# A nanobody against the UPF0235 protein Lisr_2582

The target was Lisr_2582, a UPF0235 protein from Legionellales, or possibly one domain of it. The binding site combined an exposed strand with neighbouring helices and loops. All structures and outcomes here were predicted by computation, and none was tested experimentally.

Target sequence: MSSQADNDWYKILTDGIELFLYIKPGSKKNEIIGLHAGKLKIKVNSPPQEGKANKVLIKFLSSKCNIPRSRFILRKGENSRIKTLFIHCEPRQIFSALKKDLLNL

Starting nanobody: EVQLVESGGGLVRAGGSLRLSCAASLRTLSSRFKAAGWFRQDPGKEREFVAAINLDDGFTSYPDSVKGRFTISKDNARNAVYLQMNNLKPEDTAVYYCAVTSESAISMSDIDYWGQGTQVTVSS

Structure prediction before any mutation:
């Protein structure tokens, strides 16, 4: 499969979707703000301390997409601003939930 | 306090199989934790997700690099979680860590307990 058929910020899998994220902690609110180097940039309302940004990120996306947190696995980037987050869901759930945020991409 | 005891690591030729075990020392895993998983790490690199199982409903997840070759499972009677690794490749060489969490999502920062790690070495 050619990588040109996949978008830079996500990869559709048989059991869900992987998101490729660029995370900026220390924000006043949680928000999706666009693309950064082909990754979905998300500001999170969390201190930059190890682990806190990840929990806030997962809670934010869980609430925004109406997908239980038990469906989320942070696969890569635990201590990095660049993260790979797997979500067990129909990918359409992500695209529908993020429709307004993605209009600015 | 919970201690995780890992076993099953070792040296194997490419194409071979190993079964890793992770047992909690004194308590059933499913009564205290919502999820268990396996991670692996090469020296100097970030620890990498390998497999997870939700201890309530049995849902499992794997990255593409191991999907179809590795299977995580649980055995409530033995208070254990396993990682069956088939068709091993040299790139699977790493220290493998068992992990458990009381959080619903799997994230390294939410891991309550880690095993001490077991070396898996796959020779060509």
């Amino acid at each position: 499969m050619s990588s040109q058929a996949d978008n830079d910020w996500y990869k559709i899998l048989t059991d869900g979707i992987e998101l490729f994220l660029y995370i900026k902690p220390g924000s006043k609110k949680n928000e999706i703000i666009g693309l950064h180097a082909g990754k979905l940039k998300i500001k999170v309302n969390s201190p930059p301390q190890e682990g806190k940004a990840n929990k806030v990120l997962i809670k934010f996306l869980s609430s925004k997409c109406n997908i239980p947190r038990s469906r989320f696995i942070l696969r890569k980037g635990e201590n990095s601003r660049i993260k790979t987050l797997f979500i067990h869901c129909e990918p359409r759930q992500i695209f529908s939930a993020l429709k307004k945020d993605l209009l600015n991409l | 306090e919970v201690q995780l005891v890992e076993s099953g690591g070792g040296l194997v030729r490419a194409g071979g199989s190993l079964r890793l075990s992770c047992a909690a020392s004194l308590r059933t895993l499913s009564s205290r934790f919502k999820a268990a998983g396996w991670f692996r790490q090469d020296p100097g690199k970030e620890r990498e997700f390998v497999a997870a199982i939700n201890l309530d409903d049995g849902f499992t997840s794997y990255p593409d690099s191991v999907k179809g070759r590795f299977t995580i499972s649980k055995d409530n009677a033995r208070n254990a979680v396993y990682l069956q690794m088939n068709n091993l490749k040299p790139e699977d060489t790493a220290v493998y860590y068992c992990a458990v969490t009381s959080e619903s999502a799997i994230s390294m920062s939410d891991i309550d307990y880690w095993g001490q790690g077991t070396q898996v070495t796959v020779s060509s």

Residues are numbered sequentially along each chain, with no antibody numbering scheme. At the start, the binder's CDR3 loop paired with the target's strand at F72 and L74 and reached the helical residues K55, I58 and R69. CDR2 and the framework lay against the target's I73, R75 and H88. Each round mutated the incumbent, the best design so far, and was compared with it.

## CDR3 and the target's helices

Round 1 made D110E in the binder, where the aspartate had formed a salt bridge with the target's K55. Taken alone, this variant was predicted to bind about as tightly as the incumbent, which stayed in place. E110 merely rested against K55, and the links from binder E103 to target R69 and from binder S107 to target E78 disappeared. These particular polar contacts seemed to matter little.

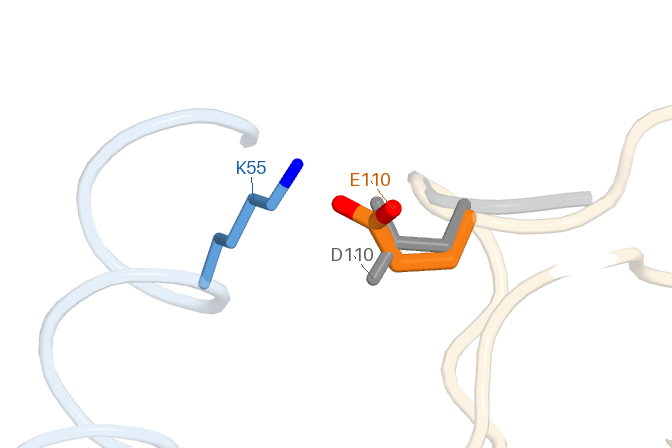
D110E beside the target's K55, with the old side chain in gray, the new one in orange and target residues in blue. Here and below, any dashes link polar atoms that lie close in one sampled model; only those that persist from model to model count as bonds in the text.

Round 2 combined S104N and M108H. S104 had sat against the target's R69 and S70, while M108 had touched E78 and hydrogen bonded to it through its own backbone. The pair's predicted effect was to reduce binding, and it was dropped. The variant could not be placed reliably on the target, so neither mutation could be singled out.

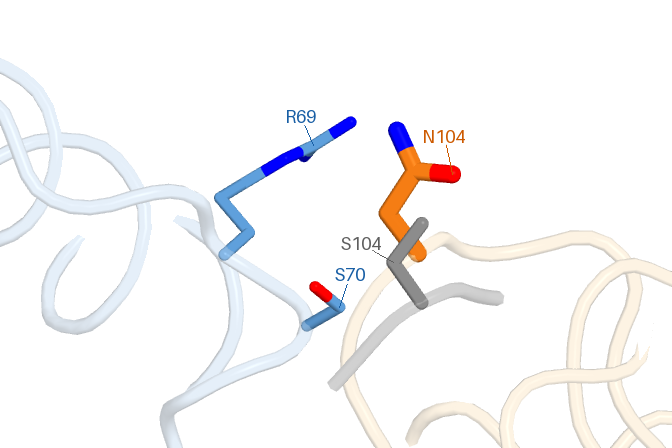
S104N with the target's R69 and S70.

Round 3 paired E103Q with M108R. E103 had made salt bridges to the target's K55 and R69, and M108 had lain against E78. Next to the incumbent, this variant was predicted to bind worse. Its position on the target was uncertain. Removing an acid and adding a base may both have been unwelcome near a positive surface, but their effects were not separated.

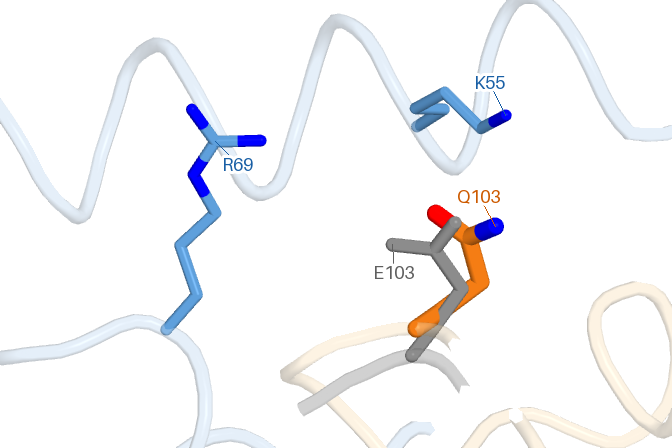
E103Q with the target's K55 and R69.

Round 4 made A105R, replacing an alanine that had nestled against the target's I58, R69 and F72. Predicted binding after this mutation was weaker, and no dependable model of the complex emerged. Arginine probably suited the spot poorly because it brought positive charge to a hydrophobic patch bordered by the target's K55 and R69.

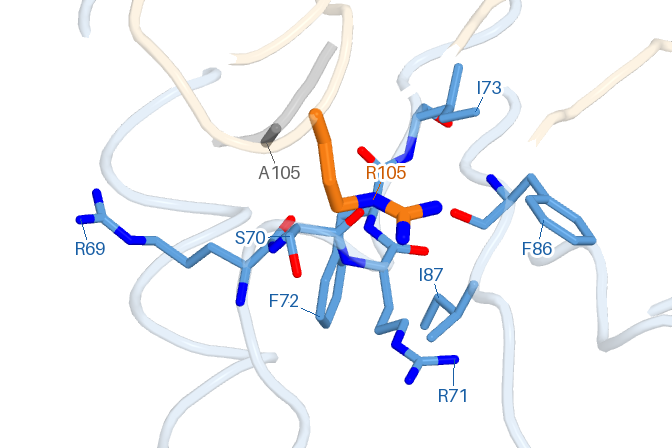
A105R laid onto the earlier design's pose, among target residues including R69, F72 and I73.

## CDR2, CDR3 and the target's strand

Round 5 brought together S61G, M108A and S109V. S61 had hydrogen bonded to the target's R75, M108 and S109 had both engaged E78, and S109 had also touched G51. The trio weakened predicted affinity and was set aside. Both serine hydroxyls and most of the methionine side chain went at once, and without a trustworthy pose the cost could not be assigned.

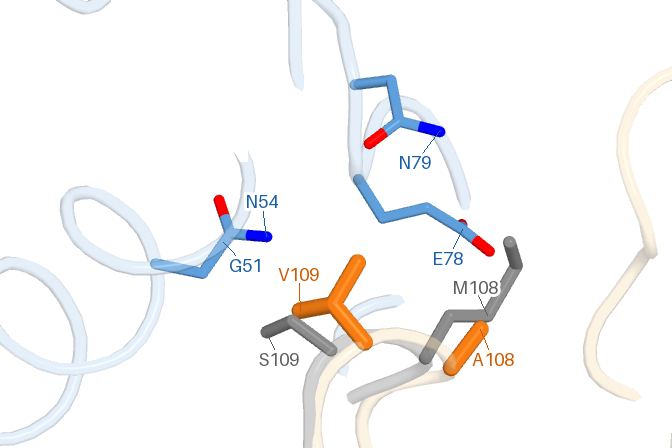
S109V and M108A near the target's G51, N54, E78 and N79.

Round 6 made S107E. The serine had rested on the target's L74 and hydrogen bonded to E78. The computed change in binding was a decrease, with no clear placement of the nanobody. A glutamate here would have faced a hydrophobic leucine and another acid, so repulsion or the cost of burying a charge was a plausible cause.

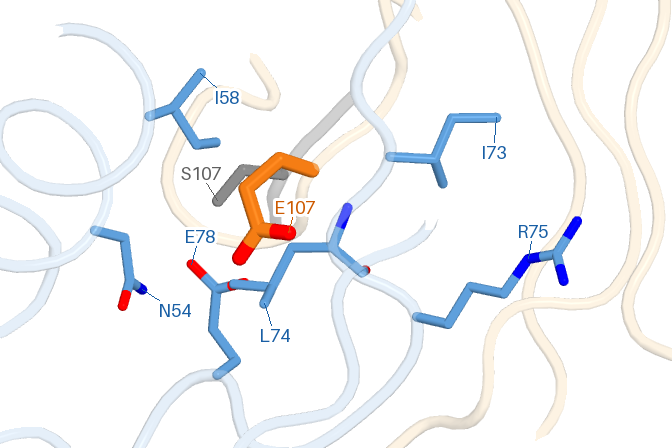
S107E laid onto the earlier design's pose, near target residues including L74 and E78.

Round 7 combined S61G, A105Y and I106F. S61 had bonded to the target's R75, and A105 had touched I58, R69 and F72. I106 had leaned on I73 while its backbone paired with F72 and L74. This variant was predicted to bind more tightly and became the incumbent, carrying all three mutations forward.

Y105 kept the alanine's partners and also reached the target's K55. F106 preserved the backbone pairing, though it no longer leaned on I73, and G61 only grazed that residue. Elsewhere, binder D57, F59 and S109 gained contacts with target S70, R71 and N54 respectively, while the salt bridge from binder D110 was lost. Fuller coverage of the hydrophobic patch by tyrosine was a reasonable explanation, but the gain belonged to the trio.

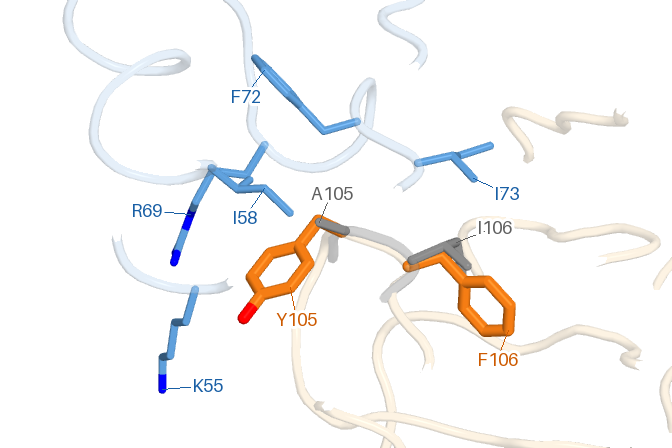
A105Y and I106F with the target's K55, I58, R69, F72 and I73.

Round 8 made Y105R and S107L. The tyrosine had covered the target's K55, I58, R69 and F72, and the serine had sat by L74 and E78. Together the mutations were predicted to reduce binding greatly, and the pose became unreliable. This agreed with the earlier arginine at 105, although the bulkier leucine may also have crowded the strand.

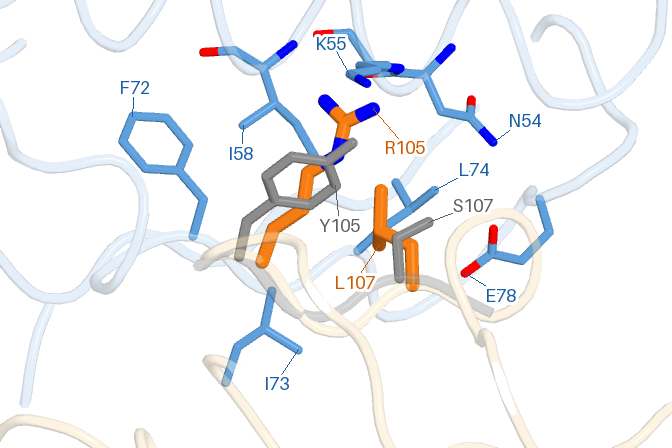
Y105R and S107L laid onto the earlier design's pose, near target residues including K55, I58, F72 and L74.

Round 9 paired F59T with S104T. F59 had lain against the target's R71 and H88, and S104 against S70. Next to the incumbent, the variant was expected to bind far worse. No convincing complex was obtained. Threonine could hardly have covered the same surface as a phenyl ring, but the mutation at 104 may have contributed too.

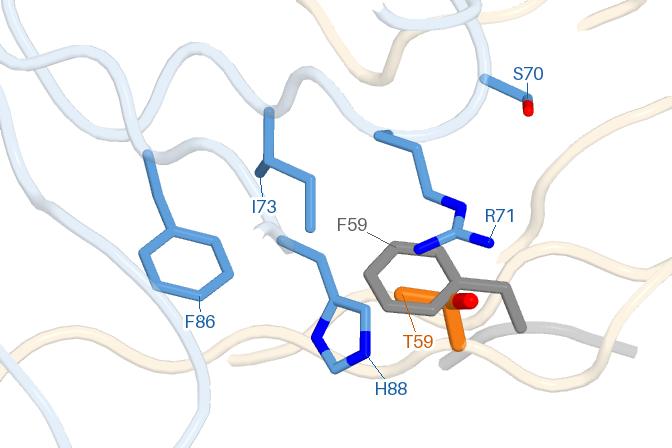
F59T with the target's S70, R71, I73, F86 and H88.

Round 10 made A52V and M108Q. A52 had only brushed the target's I73, while M108 still had its contacts with E78. Predicted binding after these mutations was stronger, and both entered the new incumbent.

V52 and Q108 made only glancing contact with I73 and E78 respectively. Binder N54 came to rest on target S70, and binder K67 and E103 settled against target D15 and K55, while a few contacts went, including the salt bridge from binder D64 to target K11. The mutated residues' own contacts did not explain the gain.

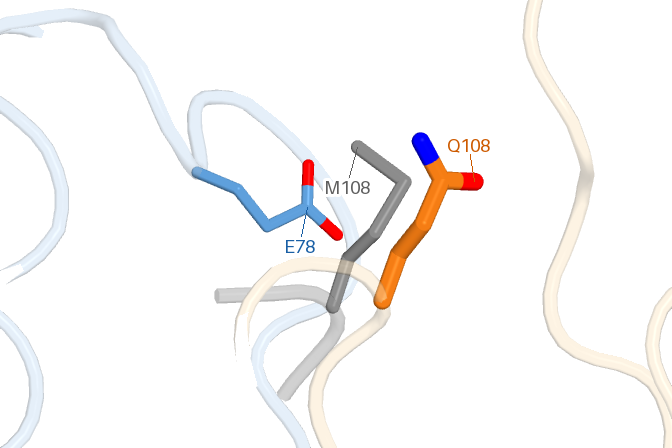
M108Q beside the target's E78.

## CDR2 against the target's S70, R71 and H88

Round 11 combined D57G and Y105G. D57 had hydrogen bonded to the target's S70 and formed a salt bridge with R71, while Y105 had covered K55, I58 and F72. The pair sharply weakened predicted affinity and left the binding mode unresolved. Each glycine removed an interacting side chain and may have made its loop more flexible.

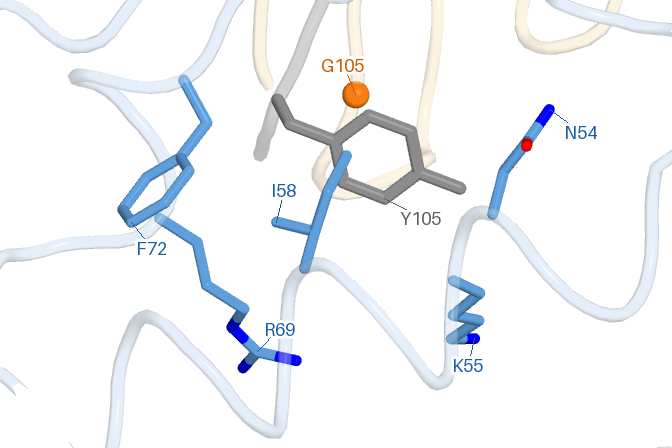
Y105G laid onto the earlier design's pose, with the target's N54, K55, I58, R69 and F72.

Round 12 made D57G by itself, taking away the aspartate that had held the target's S70 and R71. The computed change in binding was a large decrease. G57 made no lasting contact, and binder N54 also left target S70. New hydrogen bonds from binder S104 and S109 did not compensate. The aspartate therefore appeared to anchor CDR2, and its loss could have been enough to explain the previous round.

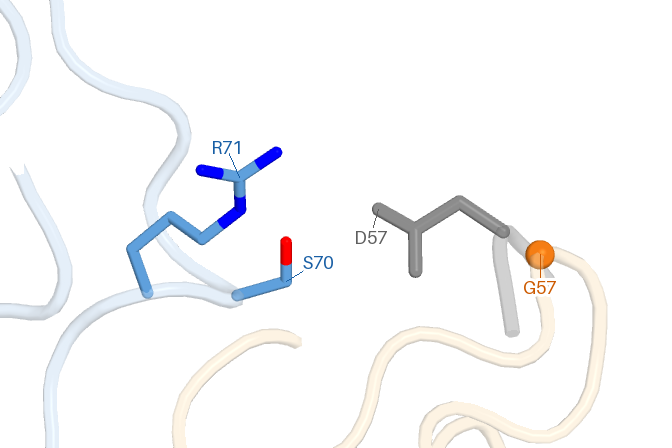
D57G with the target's S70 and R71.

Round 13 made F59I, replacing the ring that had lain against the target's R71 and H88. Taken alone, this variant was predicted to bind far less tightly than the incumbent, and it found no well-defined pose. Isoleucine was still hydrophobic, so shape was the likelier issue. A flat ring can lie along arginine and histidine side chains in a way that a branched chain cannot.

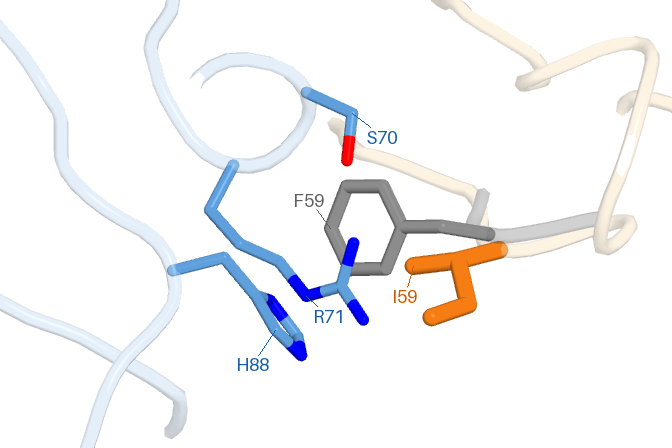
F59I with the target's S70, R71 and H88.

Round 14 combined F59Y, S107N and S109I. F59 had touched the target's R71 and H88, S107 had touched L74, and S109 had bonded to N54 while resting on E78. The predicted effect was a steep reduction in binding, with the pose left in doubt. Keeping a ring at 59 was not enough here, but whether the added hydroxyl or the larger CDR3 residues were responsible remained open.

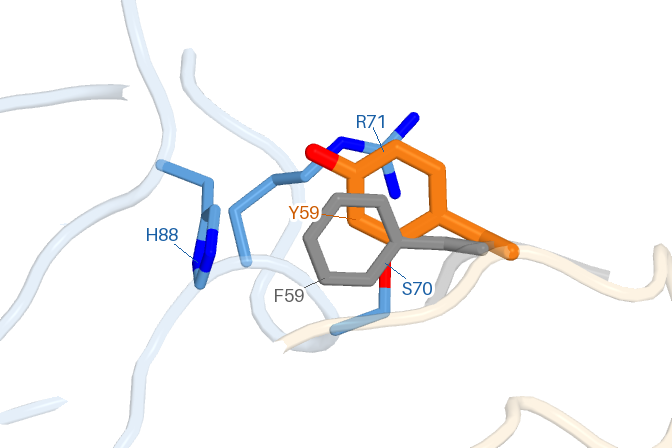
F59Y laid onto the earlier design's pose, with the target's S70, R71 and H88.

## Along the strand from F72 to R75

Round 15 made Y105F, F106N and S107I. Y105 had covered the target's K55, I58 and F72, the F106 backbone had paired with F72 and L74, and S107 had rested on L74. Next to the incumbent, the variant was predicted to bind much worse, and its placement was unreliable. Asparagine can make the same backbone bonds in principle, but changing three consecutive residues may have disturbed the loop shape that presented them.

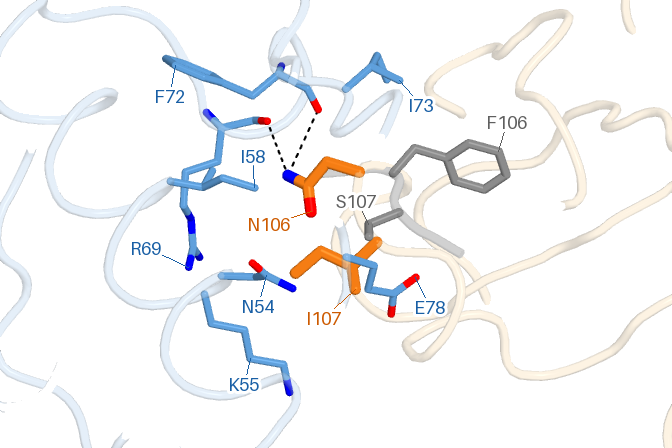
F106N and S107I among target residues including I58, F72, I73 and E78.

Round 16 made G61Q, at a glycine that had only skimmed the target's H88. Predicted binding afterwards was weaker, so the glycine stayed. Q61 hydrogen bonded to the target's D15 and R75 and pressed against I73 and F86, and CDR3 gained contacts too. However, the nanobody shifted, binder D57 lost its hold on target S70 and R71, and binder N54 left S70. The longer side chain apparently bought its new contacts at the expense of a more valuable anchor.

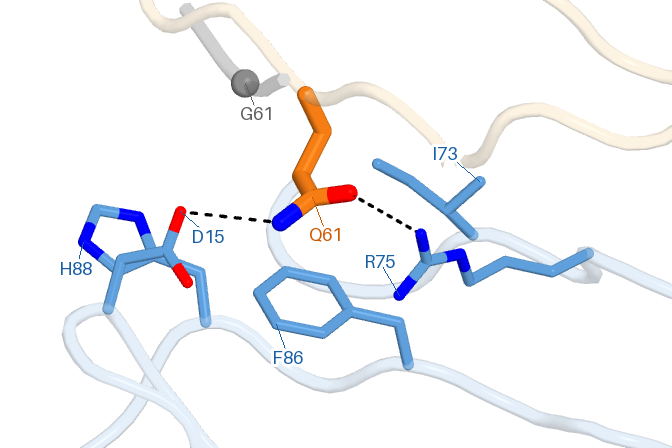
G61Q with the target's D15, I73, R75, F86 and H88.

## CDR3 around the target's N54 and I58

Round 17 made S109T. The serine had hydrogen bonded to the target's N54 and rested on E78. This mutation left predicted affinity essentially as it was and was not kept. T109 still touched E78 but no longer bonded to N54, suggesting that this hydrogen bond was worth little.

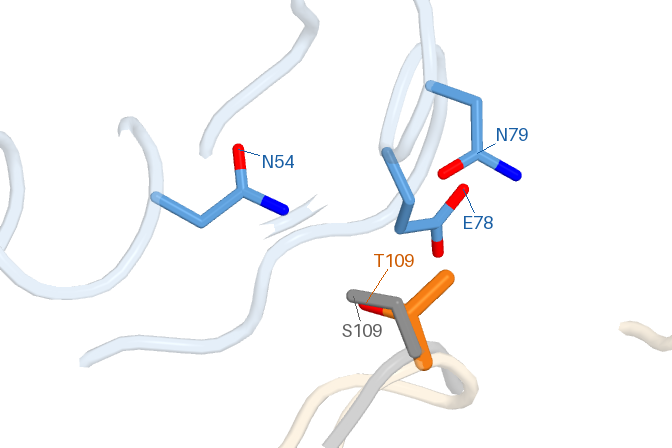
S109T with the target's N54, E78 and N79.

Round 18 made S109D, replacing the same serine between the target's N54 and E78. The computed change in binding was an increase, and this variant became the incumbent. D109 itself only brushed the target's N54 and K83. However, binder Y105 now also touched target N54 and hydrogen bonded to the K55 backbone, and binder D110 bonded to target N54. The benefit may have been indirect, through a better seated CDR3, perhaps helped by attraction to K83.

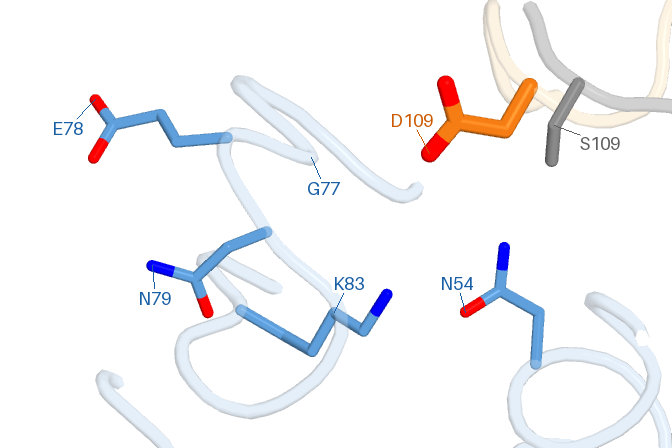
S109D with the target's N54, G77, E78, N79 and K83.

Round 19 combined F59E, Y105M and F106M. F59 had lain on the target's R71 and H88, Y105 had spanned N54, K55, I58 and F72, and F106 had supplied the backbone pairing. This variant was predicted to bind far less tightly, and no credible pose was found. Three aromatic rings went together, so the loss could not be divided among them, though it fitted the earlier results at 59.

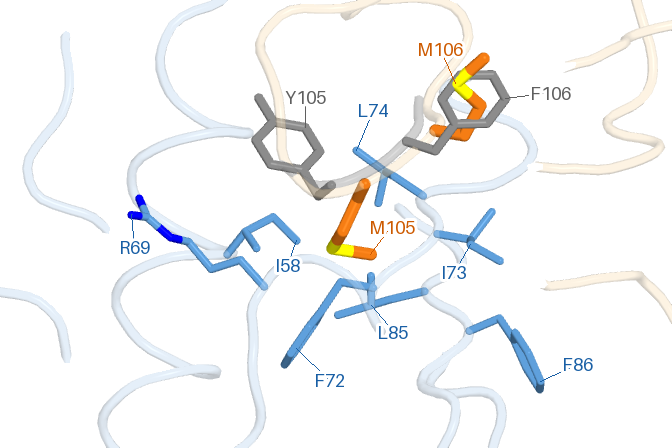
Y105M and F106M laid onto the earlier design's pose, near target residues including I58, F72 and L74.

## The whole interface

The best design overall came from round 18 and carried A52V, S61G, A105Y, I106F, M108Q and S109D. It was predicted to bind far better than the starting nanobody, with a confidently modelled interface.

Final sequence: EVQLVESGGGLVRAGGSLRLSCAASLRTLSSRFKAAGWFRQDPGKEREFVAVINLDDGFTGYPDSVKGRFTISKDNARNAVYLQMNNLKPEDTAVYYCAVTSESYFSQDDIDYWGQGTQVTVSS

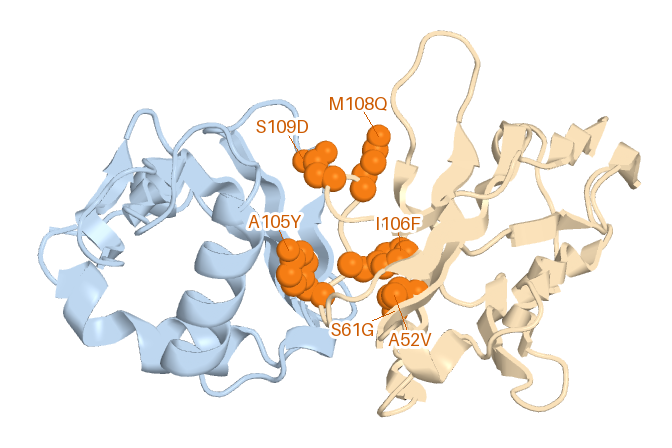
The final complex, with the target in pale blue, the binder in pale orange and side chains that differ from the start as orange spheres.

The predictions favored a binder whose CDR3 backbone paired with the target's F72 and L74 at position 106, with tyrosine at 105 covering I58 and F72 and bonding to the K55 backbone. The tyrosine and F106 arrived alongside G61, so their individual contributions remained uncertain. The clearest evidence lay in CDR2, where the predictions favored aspartate at 57 for the target's S70 and R71, and phenylalanine at 59 for R71 and H88.

Around these positions, they favored glycine over glutamine at 61, serine at 107 beside the target's L74, and aspartate over serine or threonine at 109. Binder E103 kept its salt bridge to target K55, and position 110 tolerated either acid when tested. The changes to avoid, by these predictions, were arginine at 105, glutamate at 107, loss of the acid at 57 or the ring at 59, and new contacts that came at the cost of CDR2's grip on the target's S70 and R71.